The target was an HTH cro/C1-type domain-containing protein from an unclassified Bradyrhizobium.

Target sequence: MNKVQRIKSPSGEDMVVLSAADYERLVEAAEDQRDSEIAERSRKAIERGEIETLTSAEAKELLATKSPLAFWRNKRGLTQGALSKASGVAQGFISEIEAGNKPGTAATLKKLATVLKLTVDDLI

Starting nanobody, numbered sequentially along the chain: DVQLQASGGGSVQAGGSLRLSCVASQNVFSSYYNGWYRQVPGSQRERVALISGSNTAYAGSVEGRFTISRDNAKNSIYLQMNNLKPEDSAVYYCRANSDSVYWGQGTQVTVSS

All structures and effects on binding here are a model's predictions, plausible but not measured.

In round 1, for S30T/Y33E/G53A, the model expected binding to fall. In CDR1, the binder's Tyr33 had rested against target Leu54, Leu62 and Trp72 and hydrogen-bonded to Asp122, while its Ser30 and Gly53 only grazed the target. The variant could not be placed reliably. Putting a charge on that hydrophobic patch was the likeliest cause, though no mutation was isolated.

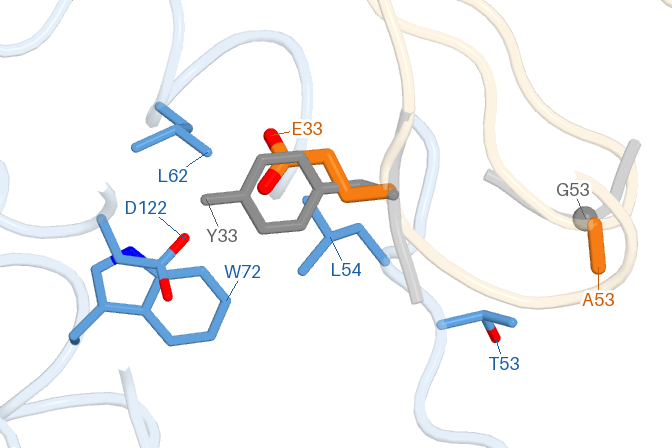
Y33E and G53A, with old side chains in gray, new ones in orange, and target Thr53, Leu54, Leu62, Trp72 and Asp122 in blue. Throughout, dashed lines are the polar contacts of just the one model drawn; the text goes by what most predictions agree on, which may be fewer bonds.

Once S30V/Y58W/A59R was in the sequence in round 2, predicted affinity was about unchanged. Binder Val30 brushed target Ser42, Ile46 and Ile51, and binder positions 58 and 59 still only skimmed target Leu63. These edge positions seemed to tolerate larger side chains without using them. The starting design remained the template, the best design so far.

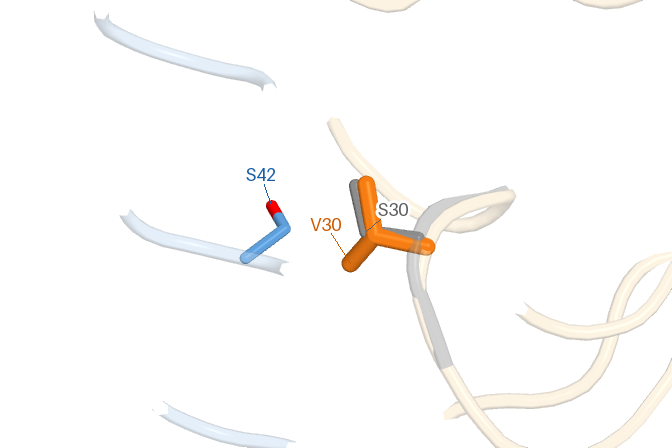
S30V beside target Ser42.

With L50K in round 3, the binder was predicted to hold the target less firmly. Leu50 of CDR2 had packed against target Leu62 and Leu63, and with lysine there was no dependable pose. Two leucines offer nothing to offset a buried charge, which probably explained the loss.

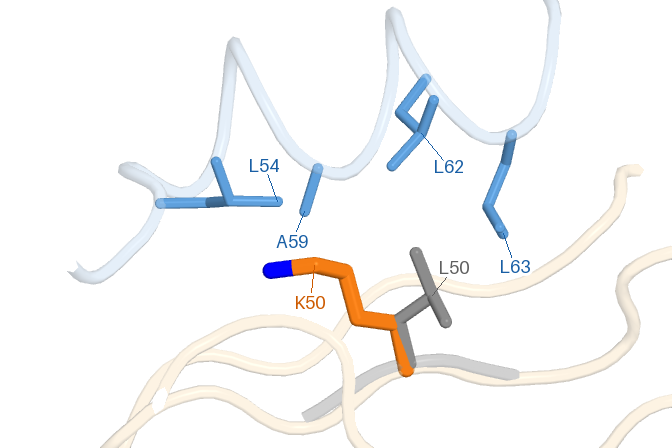
L50K among target Leu54, Ala59, Leu62 and Leu63.

When T56H was made in round 4, modelled binding was comparable. Neither threonine nor histidine kept a consistent contact from this CDR2 position, and the mutation was not retained.

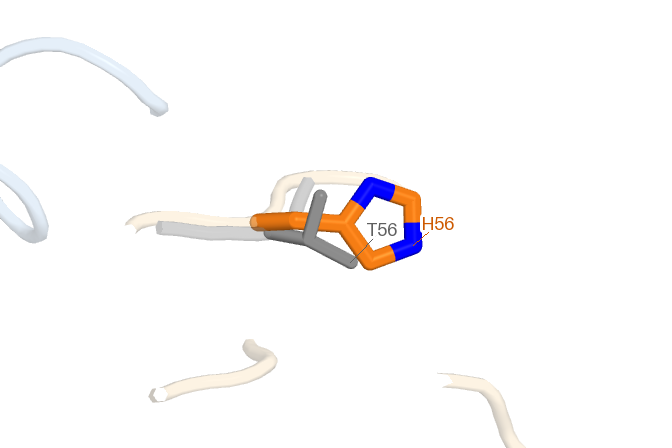
T56H, with no target residue near enough to draw.

For S31K/L50T/N55D in round 5, the model expected weaker binding. Binder Ser31 had lain against target Ile51, and binder Asn55 had hydrogen-bonded to the backbone of target Leu54 while touching Thr55 and Ser56. Threonine also offered less hydrophobic surface than the binder's Leu50. No convincing complex emerged, and any of the three mutations could have been responsible.

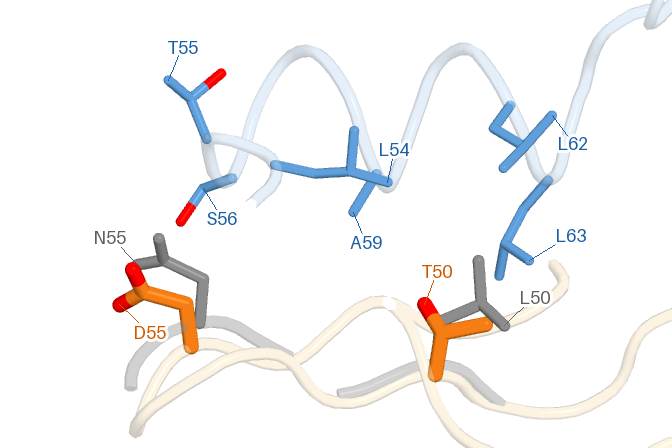
N55D and L50T with target Leu54, Thr55, Ser56, Leu62 and Leu63.

Once round 6 introduced S52F, computed affinity was lower. The binder's Ser52 had sat against target Leu54 and hydrogen-bonded to its backbone. Phenylalanine cannot make that side-chain bond and was probably too bulky for so close an approach, and the model found no settled arrangement.

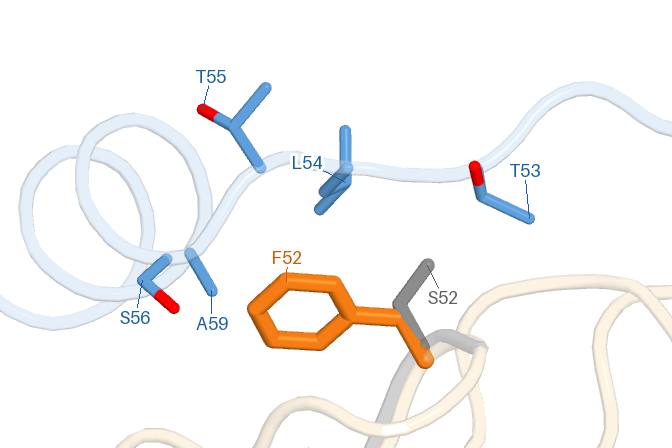
S52F near target Thr53, Leu54, Thr55 and Ser56.

With Y58L in round 7, the modelled binder held the target more firmly. Binder Tyr58 had only grazed target Leu63, and leucine likewise just brushed Lys60 and Leu63. The gains lay elsewhere: binder Leu50 reached target Ala59, framework Glu63 formed a salt bridge with target Lys60, and CDR3 Asn97 hydrogen-bonded to target Asp122. Binder Ala57 lost its packing with target Leu63. Removing the ring may have let the nanobody settle differently, and this variant became the template.

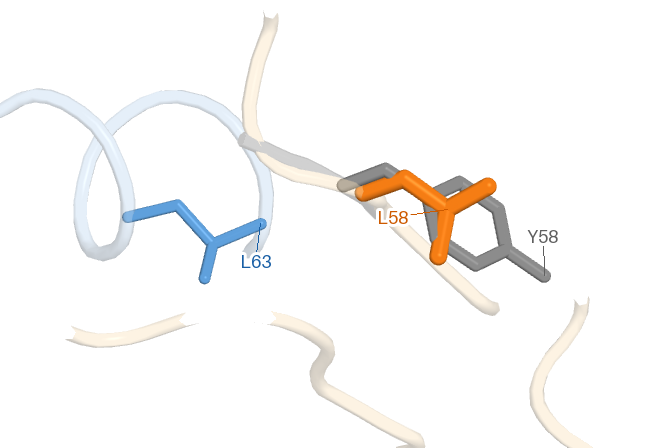
Y58L next to target Leu63.

When Y33L was made in round 8, predicted binding was far poorer. Leucine kept the hydrophobic character of binder Tyr33, yet yielded no trustworthy pose. The site apparently needed the broad ring against target Leu54, Leu62 and Trp72, the hydroxyl bond to Asp122, or both.

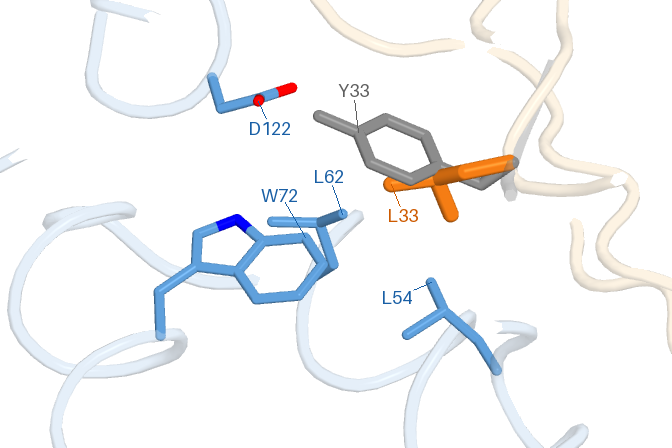
Y33L with target Leu54, Leu62, Trp72 and Asp122.

For D99E in round 9, the model expected binding to hold. This CDR3 residue had no persistent target contact before or after the acid was lengthened, and the template kept aspartate.

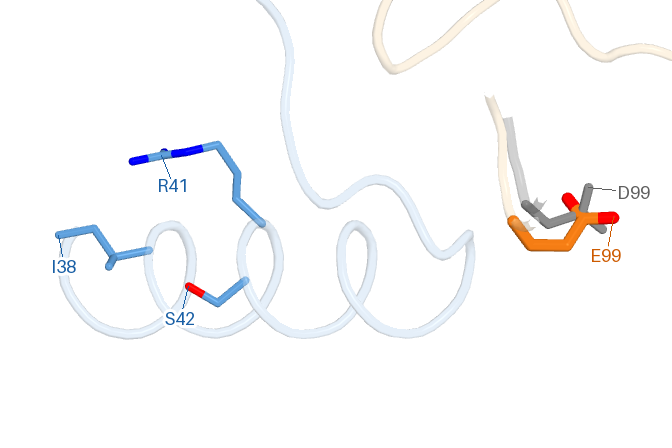
D99E with target Ile38, Arg41 and Ser42.

Once Y32R was in place in round 10, predicted affinity was higher. Binder Tyr32 had packed against target Glu52, with a hydrogen bond between their backbones. Arginine kept that bond and traded the packing for a salt bridge to target Asp122. A long, positive side chain seemed well suited to this acidic spot, and Y32R joined Y58L in the template.

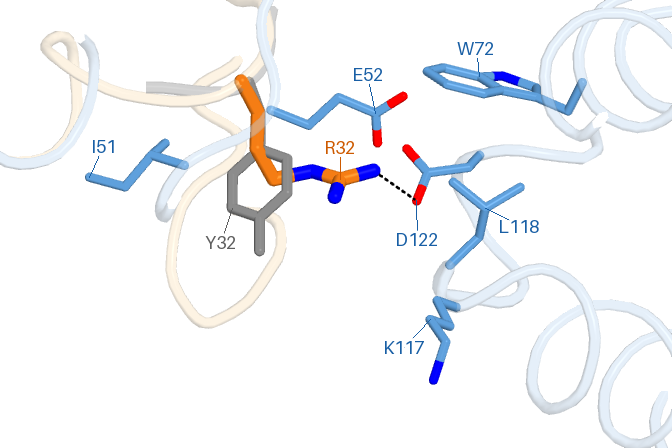
Y32R with target Ile51, Glu52, Trp72 and Asp122.

With L50F/T56H/R95K in round 11, the binder was computed to grip the target more firmly. Binder Phe50 covered target Leu62 and Leu63, giving up leucine's contact with Ala59. Binder His56 made a backbone hydrogen bond to target Ser56, which threonine had only skimmed. In CDR3, Arg95 had by then bridged to both target Asp121 and Asp122, whereas lysine paired only with Asp121, and framework Trp103 lost its hydrogen bond to that residue. A ring may have suited the leucine pair, and T56H alone had been neutral on an earlier template, but the credit could not be assigned. All three were carried forward.

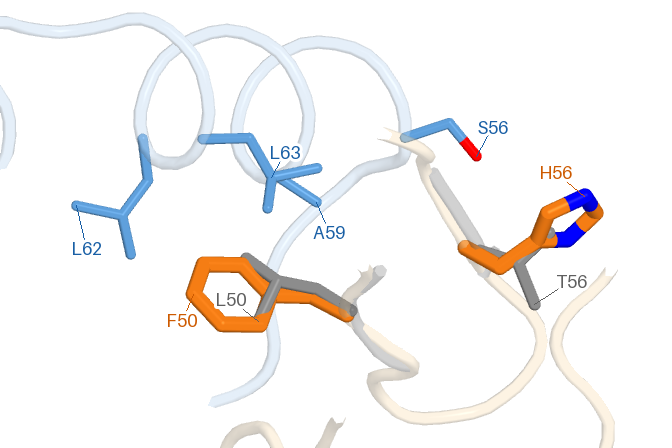
L50F and T56H with target Ser56, Ala59, Leu62 and Leu63.

When Y33T/G53A/N55H was made in round 12, expected binding was much poorer. The binder gave up both the ring of Tyr33 and the amide of Asn55, which had bonded to the target's Leu54 backbone, and added a methyl near target Thr53. Its placement became uncertain. Given round 8, losing the tyrosine might have been enough.

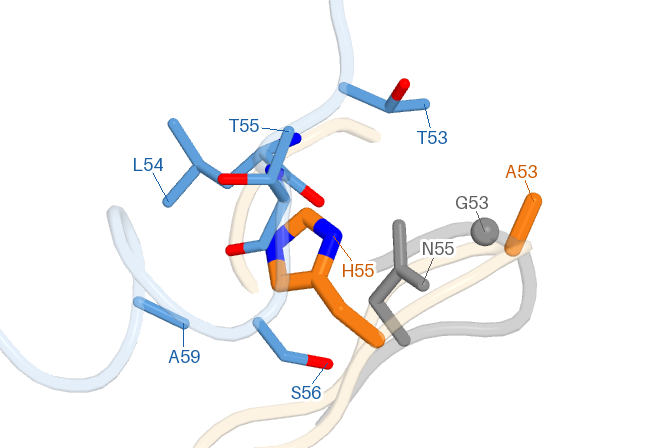
N55H and G53A near target Thr53, Leu54, Thr55 and Ser56.

For S52D in round 13, the model expected binding to fall sharply. No reliable pose remained once binder Ser52 was replaced. Aspartate is fairly small, but it is charged and cannot donate a hydrogen bond. Together with S52F, this suggested that the backbone of target Leu54 called for a compact, neutral partner.

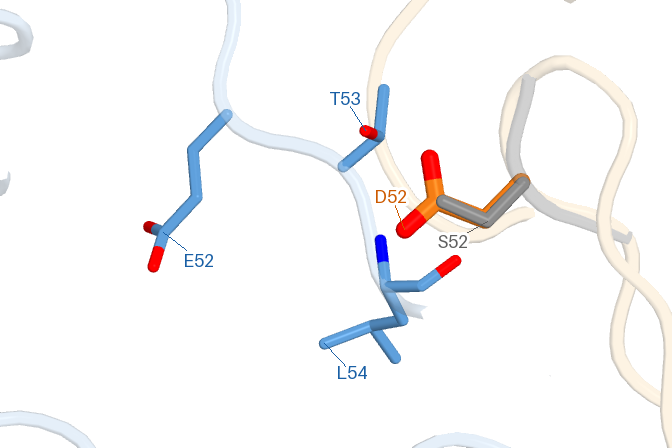
S52D beside target Glu52, Thr53 and Leu54.

Once S30N/F50W/N55D was in the sequence in round 14, modelled affinity was far lower. Binder Asn30 newly touched target Ser42, binder Trp50 reached target Ala59 as well as the leucine pair, and framework Arg47 bonded to the backbone of target Ile124. Binder Asp55, however, bonded to target Ser56 instead of the Leu54 backbone. That lost backbone bond, or the bulk of tryptophan, may have outweighed the added contacts.

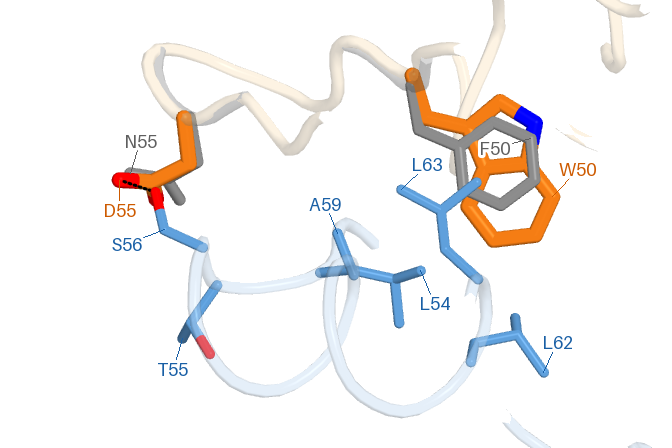
N55D and F50W with target Leu54, Ser56, Ala59, Leu62 and Leu63.

With A57V in round 15, the binder was predicted to hold on much less firmly. Its Ala57 had fitted against target Ala59 and Lys60, and valine also reached Ser56 and Leu63. Framework Trp103 regained contact with target Asp121, but binder His56 lost its backbone bond to target Ser56. The branched side chain possibly wedged CDR2 away from the helix, though the contacts hardly explained so large a drop.

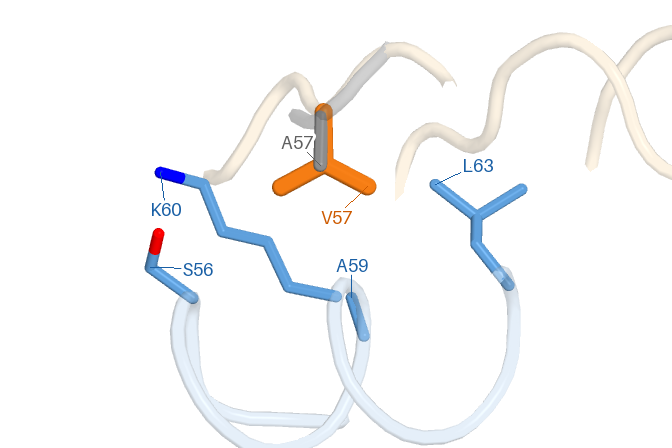
A57V against target Ser56, Ala59, Lys60 and Leu63.

When L58M was made in round 16, computed binding was comparable. In the template, binder Leu58 had a backbone hydrogen bond to target Lys60, while methionine only brushed Lys60 and Leu63. Binder Asn27 picked up a contact with target Ala39. Either nonaromatic, hydrophobic side chain seemed acceptable, and leucine stayed.

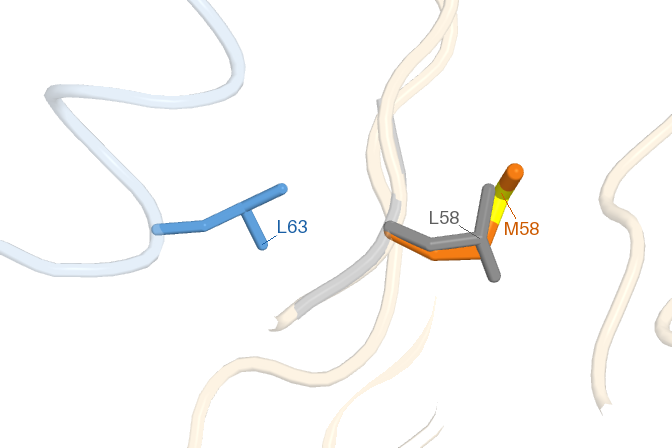
L58M next to target Leu63.

For F50Q/S52R/L58G in round 17, the model expected a steep fall in binding. The mutations put a polar group where Phe50 had met the target's leucine pair, replaced the small serine bonded to target Leu54, and probably loosened the binder's backbone near target Lys60. No clear pose resulted. Earlier losses at binder positions 50 and 52 made both suspects.

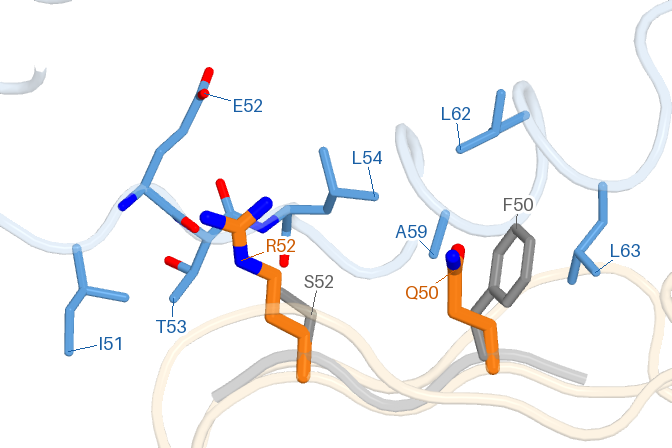
S52R and F50Q with target Glu52, Thr53, Leu54, Leu62 and Leu63.

Once R32Y restored the original residue in round 18, predicted affinity was much lower. The binder's tyrosine lay against target Glu52 and Trp72 and hydrogen-bonded to Arg76, but the salt bridge to Asp122 was gone. As in round 10, the charge pair appeared to be worth more than aromatic packing.

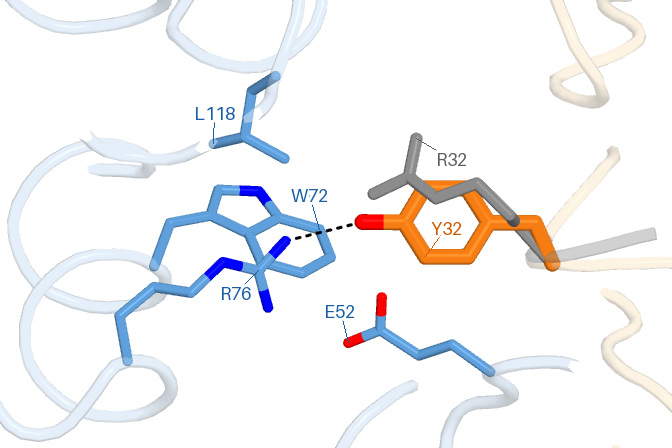
R32Y with target Glu52, Trp72, Arg76 and Leu118.

With S31T/G53N/A59V in round 19, the modelled binder held the target far less firmly. Binder Ser31 had rested on target Ile51, while binder Gly53 and Ala59 had only grazed target Thr53 and Leu63, respectively. The variant could not be positioned with confidence, which such light contacts did not explain. The loop may have needed glycine's flexibility, since every variant replacing it fared worse, but it was never mutated alone.

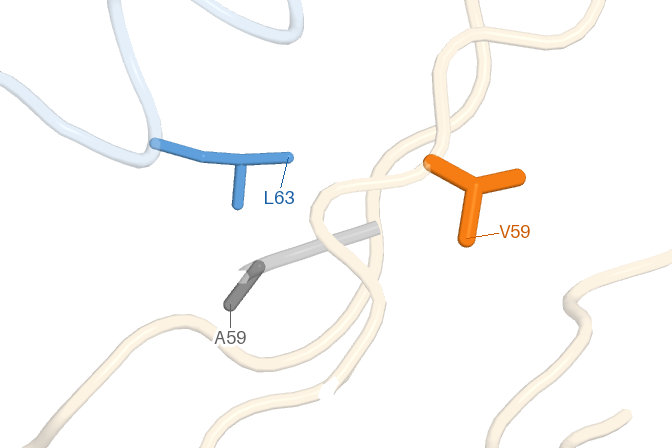
Binder mutation A59V beside target Leu63.

The best design overall was the template from round 11, carrying Y32R/L50F/T56H/Y58L/R95K. It was predicted to bind far better than the start, with a confidently modelled interface.

Final sequence: DVQLQASGGGSVQAGGSLRLSCVASQNVFSSRYNGWYRQVPGSQRERVAFISGSNHALAGSVEGRFTISRDNAKNSIYLQMNNLKPEDSAVYYCKANSDSVYWGQGTQVTVSS

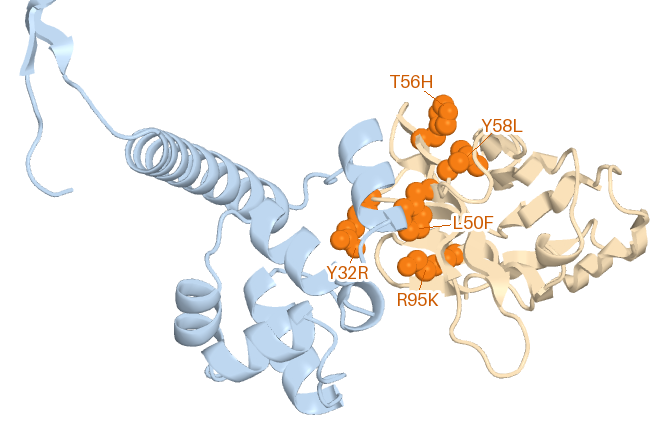
The final complex, with the target in pale blue, the binder in pale orange and side chains that differ from the start as orange spheres.

The predictions favored a binder that covered the target's hydrophobic patch, bonded to its exposed backbone and paired with its charges. On the patch, that meant binder Tyr33 against target Leu54, Leu62 and Trp72, and phenylalanine or leucine at binder position 50 against target Leu62 and Leu63. The target's Leu54 backbone was best served by the binder's neutral Ser52 and Asn55, and the adjoining helix by a small Ala57 with leucine or methionine at 58. Target Asp121 and Asp122 suited positive side chains at binder positions 95 and 32, supported by Asn97, while framework Glu63 paired with target Lys60. The predictions disfavored replacing binder Tyr33, Ser52 or Arg32, putting a charge at 50 and enlarging 57 to valine. On the weaker evidence of combined mutations, they also argued against changing Gly53 or Asn55, and against polar residues or tryptophan at 50.